The target was a DUF1330 domain-containing protein from Eudoraea.

Target sequence: MINKSFMEVNKEHLQALAELPEDQELLMLNLLRYKDRVEETGLTGETAYKQYMMAASPFFEKVDAEIVFFGSPELMLIGPEDQELWDDILLVKYRNAGEFFKMTQAKGYPSELREQSLQDSRLIYCKPHIK

Starting nanobody (VHH) sequence: EVQLLESGGGEVQPGGSLRLSCAASGFTFSKDAMSWYRQAPGKQREWVSVIMVNGWTAYAESVKGRFTISRDNAKNTLYLQMSSLRAEDTAVYYCARMWLDDDDELQISWGQGTLVTVKP

Backbone model:
């Protein structure tokens, strides 16, 4: 049974994100582990996540954001393979926190489709170091 | 208004190839993700492929490696190159645009479809 606490946002950290300056770029790191099967649809989690991305795309295009990287970890050269070899990594850059919230808090944003597709995930704010 | 017009369907032998086109108008084509769906007789319409604004593509498992989605933003045209066609690929193929209405609710604009028949 999946623990829902891993799928819920930390409210204090969400507030901290909301208080970032308007000129602070956001890099959001998604670590994705797909369900084998989505009970509601019978799809694999990977296919369901692709459908989530398609449904989310109109919301994504309304904000100042860019997919920097989307790819599958294949080989753990250093590290524990069983626990940290995620199915996919998605790195998205937003101009600022406001753009992220504009997208994710939009009426009709398909957050349930995302949640249904994943067995586990991480969503991590990364502050860029490169100017 | 938004118009999506598919073409390029027809009859083909198993193992053959077809290229579908979708001419788009009435919206800013380059700013939207575009997709192909298909509907076989007696079945529900199913997703086939998508191409995102940044050029990333995704495919249903049943067509991966055989179909290639692409777009030409200068011509407002979406393409689906289909190869190694099989009898189960027989369907009406639809071009689709996903967009948000004035209430920020997700909508899909559909073309009229083009029939692809792969002879047994």
């Amino acid at each position: 049974m999946i623990n829902k606490s891993f799928m819920e946002v930390n409210k204090e950290h969400l507030q901290a994100l909301a208080e970032l300056p308007e000129d602070q770029e956001l890099l959001m790191l998604n670590l994705l582990r797909y369900k084998d099967r989505v009970e509601e649809t019978g799809l694999t989690g990977e296919t369901a996540y692709k459908q989530y991305m398609m449904a989310a795309s109109p919301f994504f295009e309304k904000v100042d954001a860019e997919i920097v990287f989307f790819g599958s970890p294949e080989l753990m050269l250093i590290g524990p393979e069983d626990q940290e070899l995620w199915d996919d990594i998605l790195l998205v850059k937003y101009r600022n926190a406001g753009e992220f919230f504009k997208m994710t808090q939009a009426k009709g944003y398909p957050s349930e489709l995302r949640e249904q597709s994943l067995q586990d995930s991480r969503l991590i704010y990364c502050k860029p170091h490169i100017k | 208004e938004v118009q999506l017009l598919e073409s390029g369907g027809g009859e083909v032998q198993p193992g053959g190839s077809l290229r579908l086109s979708c001419a788009a108008s009435g919206f800013t084509f380059s700013k939207d993700a575009m997709s192909w769906y298909r509907q076989a007789p007696g079945k529900q319409r199913e997703w086939v492929s998508v191409i995102m604004v940044n050029g990333w593509t995704a495919y249903a498992e049943s067509v991966k490696g055989r179909f290639t989605i692409s777009r030409d933003n200068a011509k407002n045209t979406l393409y689906l190159q289909m190869s190694s066609l099989r009898a189960e690929d027989t369907a009406v193929y639809y071009c689709a645009r996903m967009w948000l209405d004035d209430d920020d609710e997700l909508q899909i604009s559909w073309g009229q479809g083009t029939l692809v028949t792969v002879k047994p």

Every structure and binding effect described here was computed rather than measured.

## Variant 1: p.Val53Tyr

In the nanobody's CDR2 loop, Val53 rested against target Glu61. Replacing it with tyrosine was predicted to be deleterious, so the starting design remained the running best. No reliable binding pose emerged, perhaps because the ring needed more room than valine.

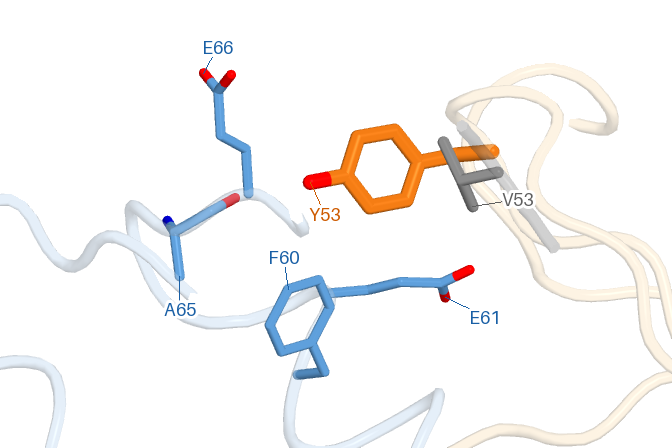
The p.Val53Tyr change near target Phe60, Glu61, Ala65 and Glu66, with the old side chain gray, the new one orange and the target's residues blue. Only one of the repeated predictions is pictured each time, with dashes for its possible hydrogen bonds; the description keeps to bonds found in a majority of the models.

## Variant 2: p.Ala58Phe and p.Trp99Leu

Ala58 in CDR2 touched target Lys50, while Trp99 in CDR3 only grazed target Pro58. With both changed, predicted affinity increased, and this became the running best. Phe58 reached target Met53 and Phe70 as well as Lys50, whereas Leu99 stayed peripheral. Nearby, binder Met52 moved from target Met53 to Met54, and binder Trp47 and Tyr59 lost contacts with Lys50. The ring plausibly covered a hydrophobic patch beyond alanine's reach, though this pair alone could not assign the credit.

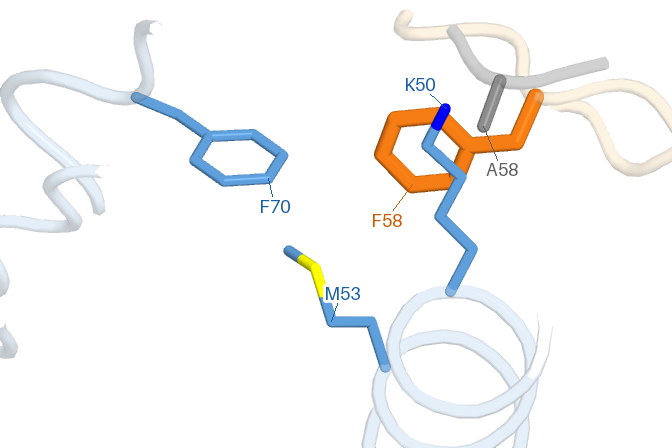
The p.Ala58Phe change beside target Lys50, Met53 and Phe70.

## Variant 3: p.Phe58Leu and p.Leu99Phe

Phe58, which lay against target Lys50, Met53 and Phe70, became leucine, and Leu99, at the edge of target Pro58, became phenylalanine. The pair ranked worse than the running best. Leu58 kept the same partners, but Phe99 made no lasting target contact. Leucine may have covered the patch less fully than a flat ring.

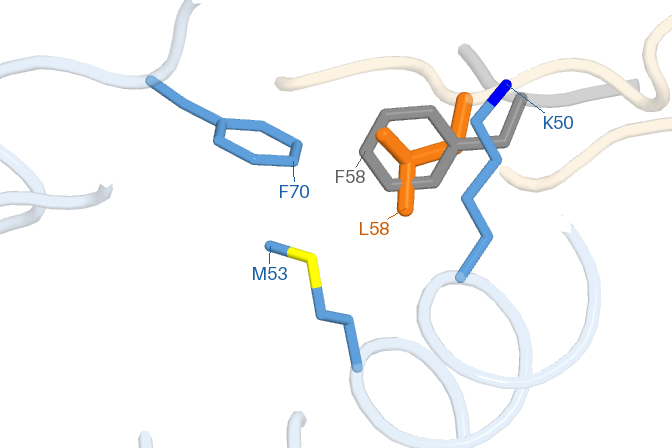
The p.Phe58Leu change with target Lys50, Met53 and Phe70.

## Variant 4: p.Leu100Asp and p.Glu105Asp

Both changes fell in CDR3, where Leu100 nestled against target Pro58, Phe59 and Lys62, and Glu105 formed a salt bridge with target Lys107. The calculation strongly disfavored the variant and could not place it with confidence. Burying a charge against proline and phenylalanine was probably costly, and the shorter Asp105 may have struggled to reach the lysine.

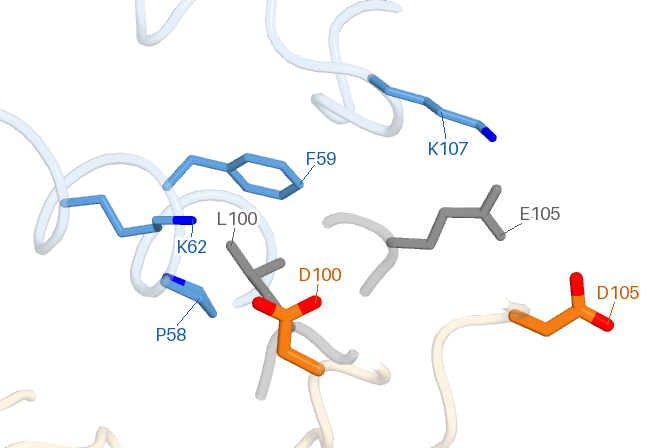
The p.Leu100Asp and p.Glu105Asp changes, laid onto the earlier design's pose, with target Pro58, Phe59, Lys62 and Lys107.

## Variant 5: p.Asn54Arg

Asn54 in CDR2 had no persistent contact with the target. Arginine there was expected to reduce affinity and was not kept. Arg54 did form a hydrogen bond to the backbone of target Ala65, and binder Trp47 regained target Lys50, so the contacts did not explain the loss.

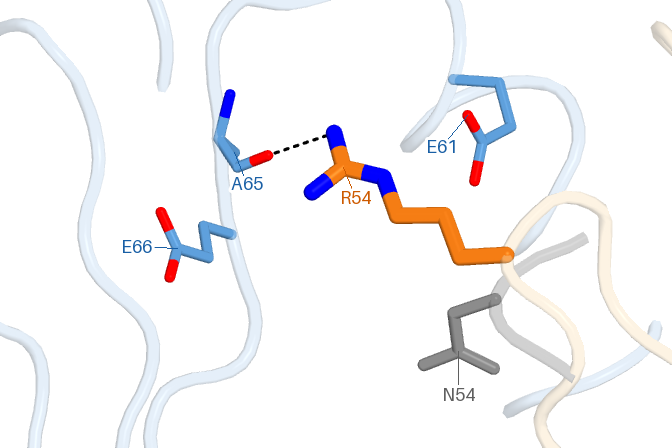
The p.Asn54Arg change near target Glu61, Ala65 and Glu66.

## Variant 6: p.Asp104Ser and p.Leu106Phe

In CDR3, Asp104 made a salt bridge with target Lys62, and Leu106 sat against target Ala55 and Pro58. Predicted affinity decreased sharply when both were replaced, and the pose became uncertain. The lost charge pair, a ring crowding the target helix, or both could have been responsible.

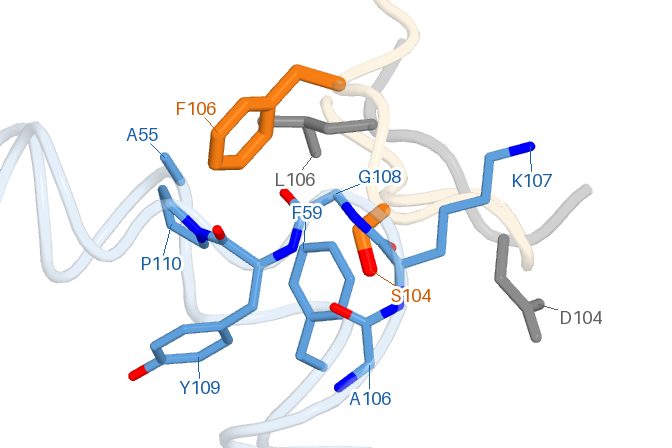
The p.Leu106Phe and p.Asp104Ser changes, laid onto the earlier design's pose, with target residues including Ala55, Phe59 and Lys107.

## Variant 7: p.Met52Tyr and p.Phe58Leu

Met52 in CDR2 contacted target Met54 and Ser57, while Phe58 covered target Lys50, Met53 and Phe70. This variant ranked far worse and gave no dependable pose. A rigid tyrosine may have fitted poorly where flexible methionine could follow the helix, although Leu58 may have contributed too.

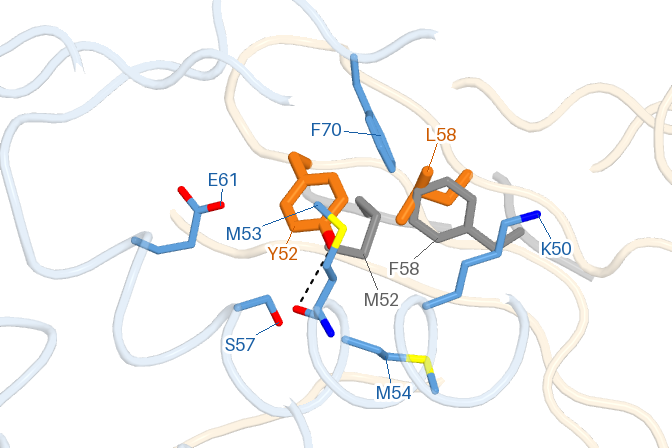
The p.Phe58Leu and p.Met52Tyr changes with target residues including Lys50, Met53, Met54, Ser57 and Phe70.

## Variant 8: p.Phe58Leu

Here the only change was to the ring lying on target Lys50, Met53 and Phe70. It was predicted to be deleterious. Leucine touched the same residues, while binder Trp47, Met52 and Tyr59 returned to their starting contacts. This isolated a preference for phenylalanine, probably for its broad surface against methionine and another aromatic ring.

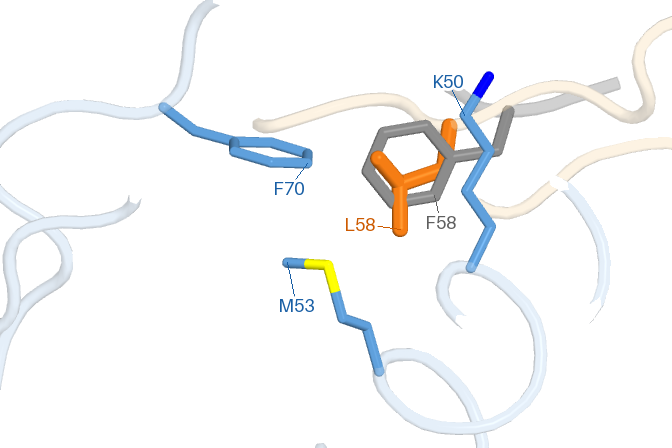
The lone p.Phe58Leu change beside target Lys50, Met53 and Phe70.

## Variant 9: p.Asp103Tyr and p.Leu106Thr

Within CDR3, Asp103 only brushed target Lys107, whereas Leu106 leaned on target Ala55 and Pro58. Changing both was expected to reduce affinity greatly. No trustworthy pose was available to show why, but the smaller, more polar threonine may have given up useful hydrophobic packing.

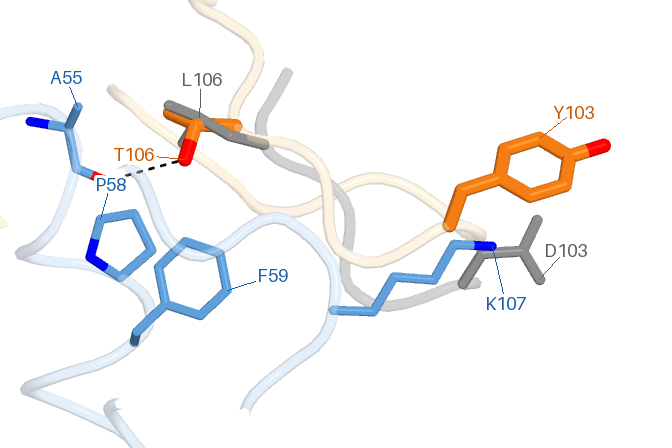
The p.Leu106Thr and p.Asp103Tyr changes with target Ala55, Pro58, Phe59 and Lys107.

## Variant 10: p.Phe58Leu and p.Leu100Ala

Two side chains shrank: Phe58, on target Lys50, Met53 and Phe70, and Leu100, on target Pro58, Phe59 and Lys62. The result ranked far worse. Leu58 now only skimmed Lys50 and Met53, and Ala100 kept Pro58 and Phe59 but lost Lys62. New backbone hydrogen bonds, from binder Asp101 to target Lys62 and binder Asp104 to target Gly108, apparently could not offset thinner packing in both loops.

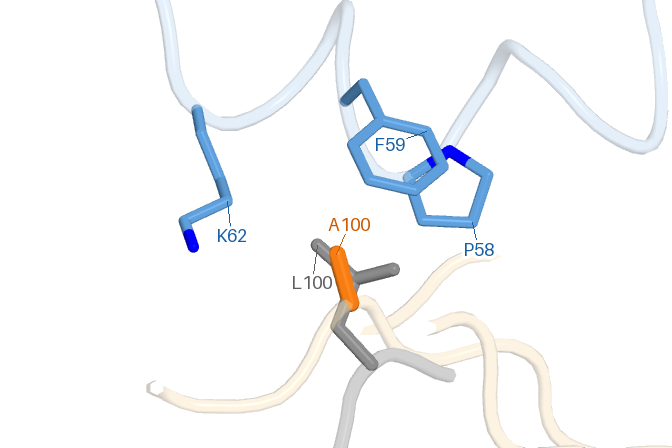
The p.Leu100Ala change beside target Pro58, Phe59 and Lys62.

## Variant 11: p.Asn54Arg and p.Met98Ile

Asn54 lacked a steady partner, and Met98 in CDR3 lay on target Met54 and Ala55. The calculation favored changing them together, making this the running best. Ile98 contacted target Met54 and Pro58, while Arg54 formed a salt bridge with target Glu61 and a hydrogen bond to the backbone of target Ala65.

Since arginine alone had ranked worse, the branched isoleucine probably made the difference, either through its own fit or by helping arginine reach Glu61.

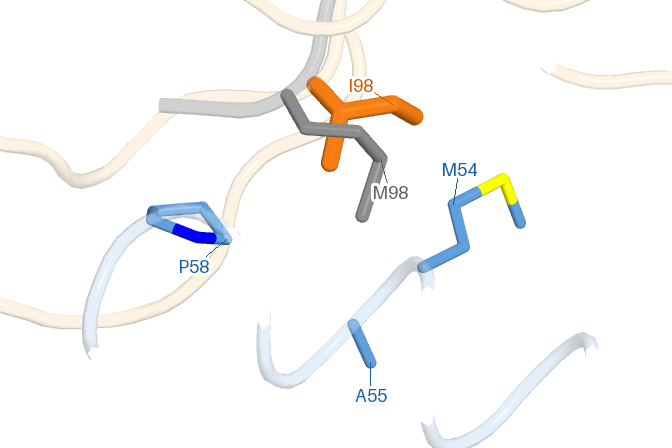
The p.Met98Ile change with target Met54, Ala55 and Pro58.

## Variant 12: p.Ile98Gln and p.Asp104Gln

Glutamine replaced both Ile98, which touched target Met54 and Pro58, and Asp104, the charge partner of target Lys62. This was predicted to be strongly deleterious, and the binding pose was left unresolved. An amide probably served poorly as either a hydrophobic contact or a substitute for negative charge.

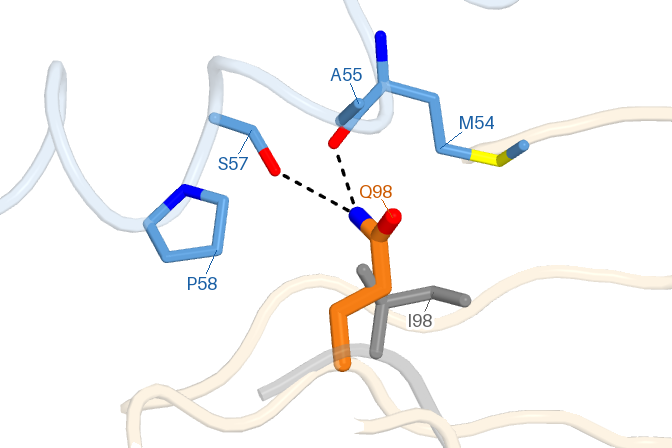
The p.Ile98Gln change near target Met54, Ala55, Ser57 and Pro58.

## Variant 13: p.Leu99Trp

Leu99, which made only glancing contact with target Pro58, was returned to the starting tryptophan. The change was expected to enhance affinity and was carried into the running best. Trp99 touched Pro58 just as lightly, so the contacts offered no explanation, though it may have supported the shape of CDR3. This also suggested that variant 2 had owed its gain to Phe58.

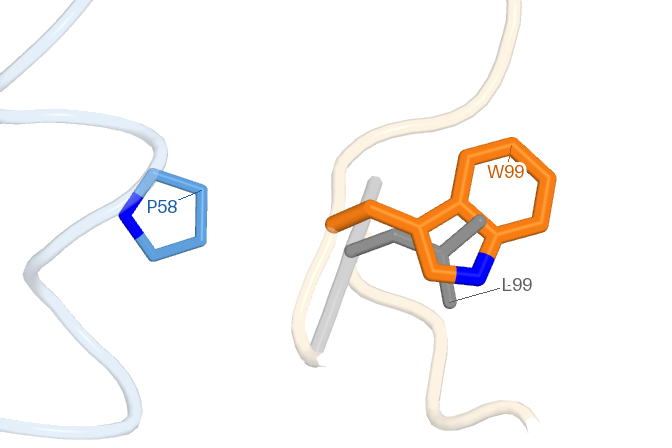
The p.Leu99Trp change beside target Pro58.

## Variant 14: p.Ile98Phe

Ile98, spanning target Met54 and Pro58, was enlarged to phenylalanine. Predicted affinity decreased steeply. The ring kept Met54 but lost Pro58, suggesting that this site depended on shape as well as hydrophobicity.

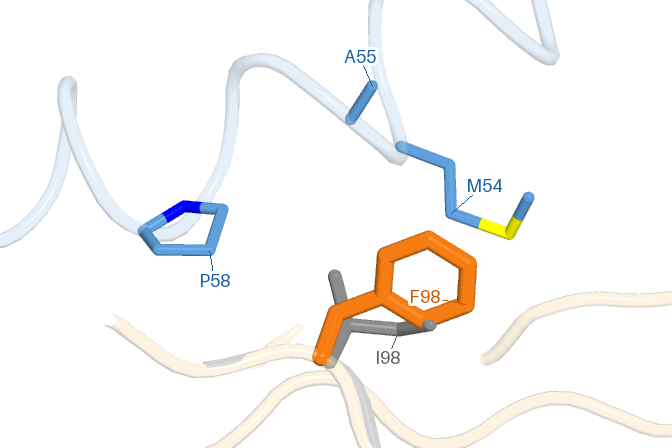
The p.Ile98Phe change with target Met54, Ala55 and Pro58.

## Variant 15: p.Asp104Glu and p.Leu106Glu

Asp104, paired with target Lys62, and Leu106, resting on target Ala55 and Pro58, both became glutamate. The calculation disfavored the variant. Despite keeping its charge, Glu104 lost the salt bridge and merely grazed target Phe59, Ala106 and Lys107, while binder Glu106 retained only Ala55. Length may have mattered at position 104, and nonpolar character at 106.

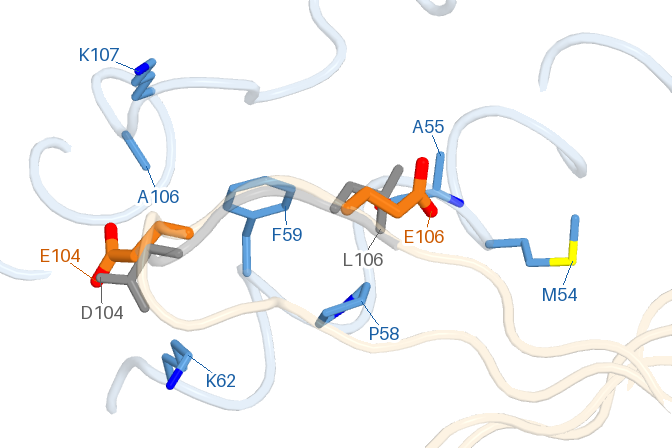
The p.Asp104Glu and p.Leu106Glu changes with target residues including Ala55, Pro58, Phe59, Lys62 and Lys107.

## Variant 16: p.Arg54Phe and p.Tyr59Phe

In CDR2, Arg54 held a salt bridge with target Glu61, and Tyr59 lightly touched target Lys50. With phenylalanine at both positions, the design ranked far worse. Binder Phe54 lay against target Phe60 and Glu61, while binder Phe59 found no stable partner and binder Trp47 lost Lys50. The missing salt bridge was a plausible cause, though removing the tyrosine hydroxyl was not tested separately.

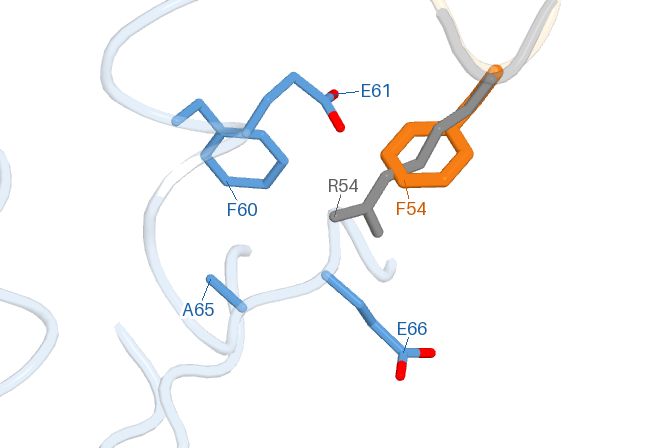
The p.Arg54Phe change near target Phe60, Glu61, Ala65 and Glu66.

## The overall best and what the predictions favored

Variant 13 was the overall best and ranked far better than the start. It carried p.Asn54Arg, p.Ala58Phe and p.Met98Ile, and its interface was predicted with confidence.

Final sequence: EVQLLESGGGEVQPGGSLRLSCAASGFTFSKDAMSWYRQAPGKQREWVSVIMVRGWTFYAESVKGRFTISRDNAKNTLYLQMSSLRAEDTAVYYCARIWLDDDDELQISWGQGTLVTVKP

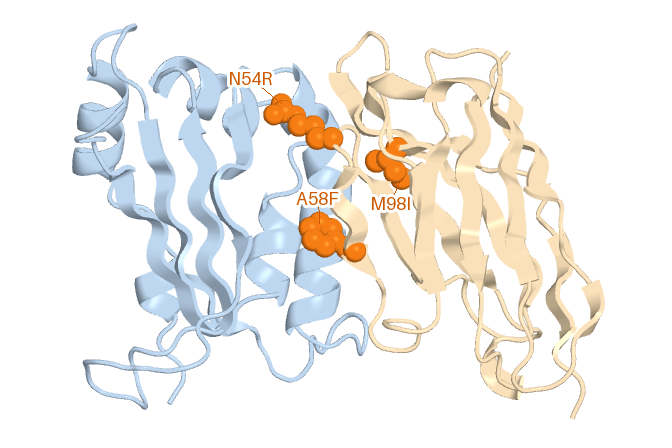
The final complex, with the target pale blue, the binder pale orange and side chains that differ from the start as orange spheres.

The predictions favored closely fitted hydrophobic side chains along the target's helical surface. The clearest preferences were phenylalanine at binder position 58, over target Lys50, Met53 and Phe70, and isoleucine at 98, against target Met54 and Pro58. Binder Leu100 and Leu106 flanked that proline, and tryptophan was preferred to leucine at 99 despite little contact. Binder Trp47, Val50 and Trp56 added packing but were never varied.

Around this core, the favored design paired binder Arg54, Asp104 and Glu105 with target Glu61, Lys62 and Lys107, respectively. That evidence was less direct, because arginine was favored only alongside Ile98 and the acidic residues were never changed alone.

The calculations argued against aromatic rings at binder positions 53 and 98, and against trimming Phe58 to leucine. Paired changes also cautioned against rings at 52 and 106, polar side chains at 98, 100 and 106, shrinking Leu100, and disturbing the salt bridges.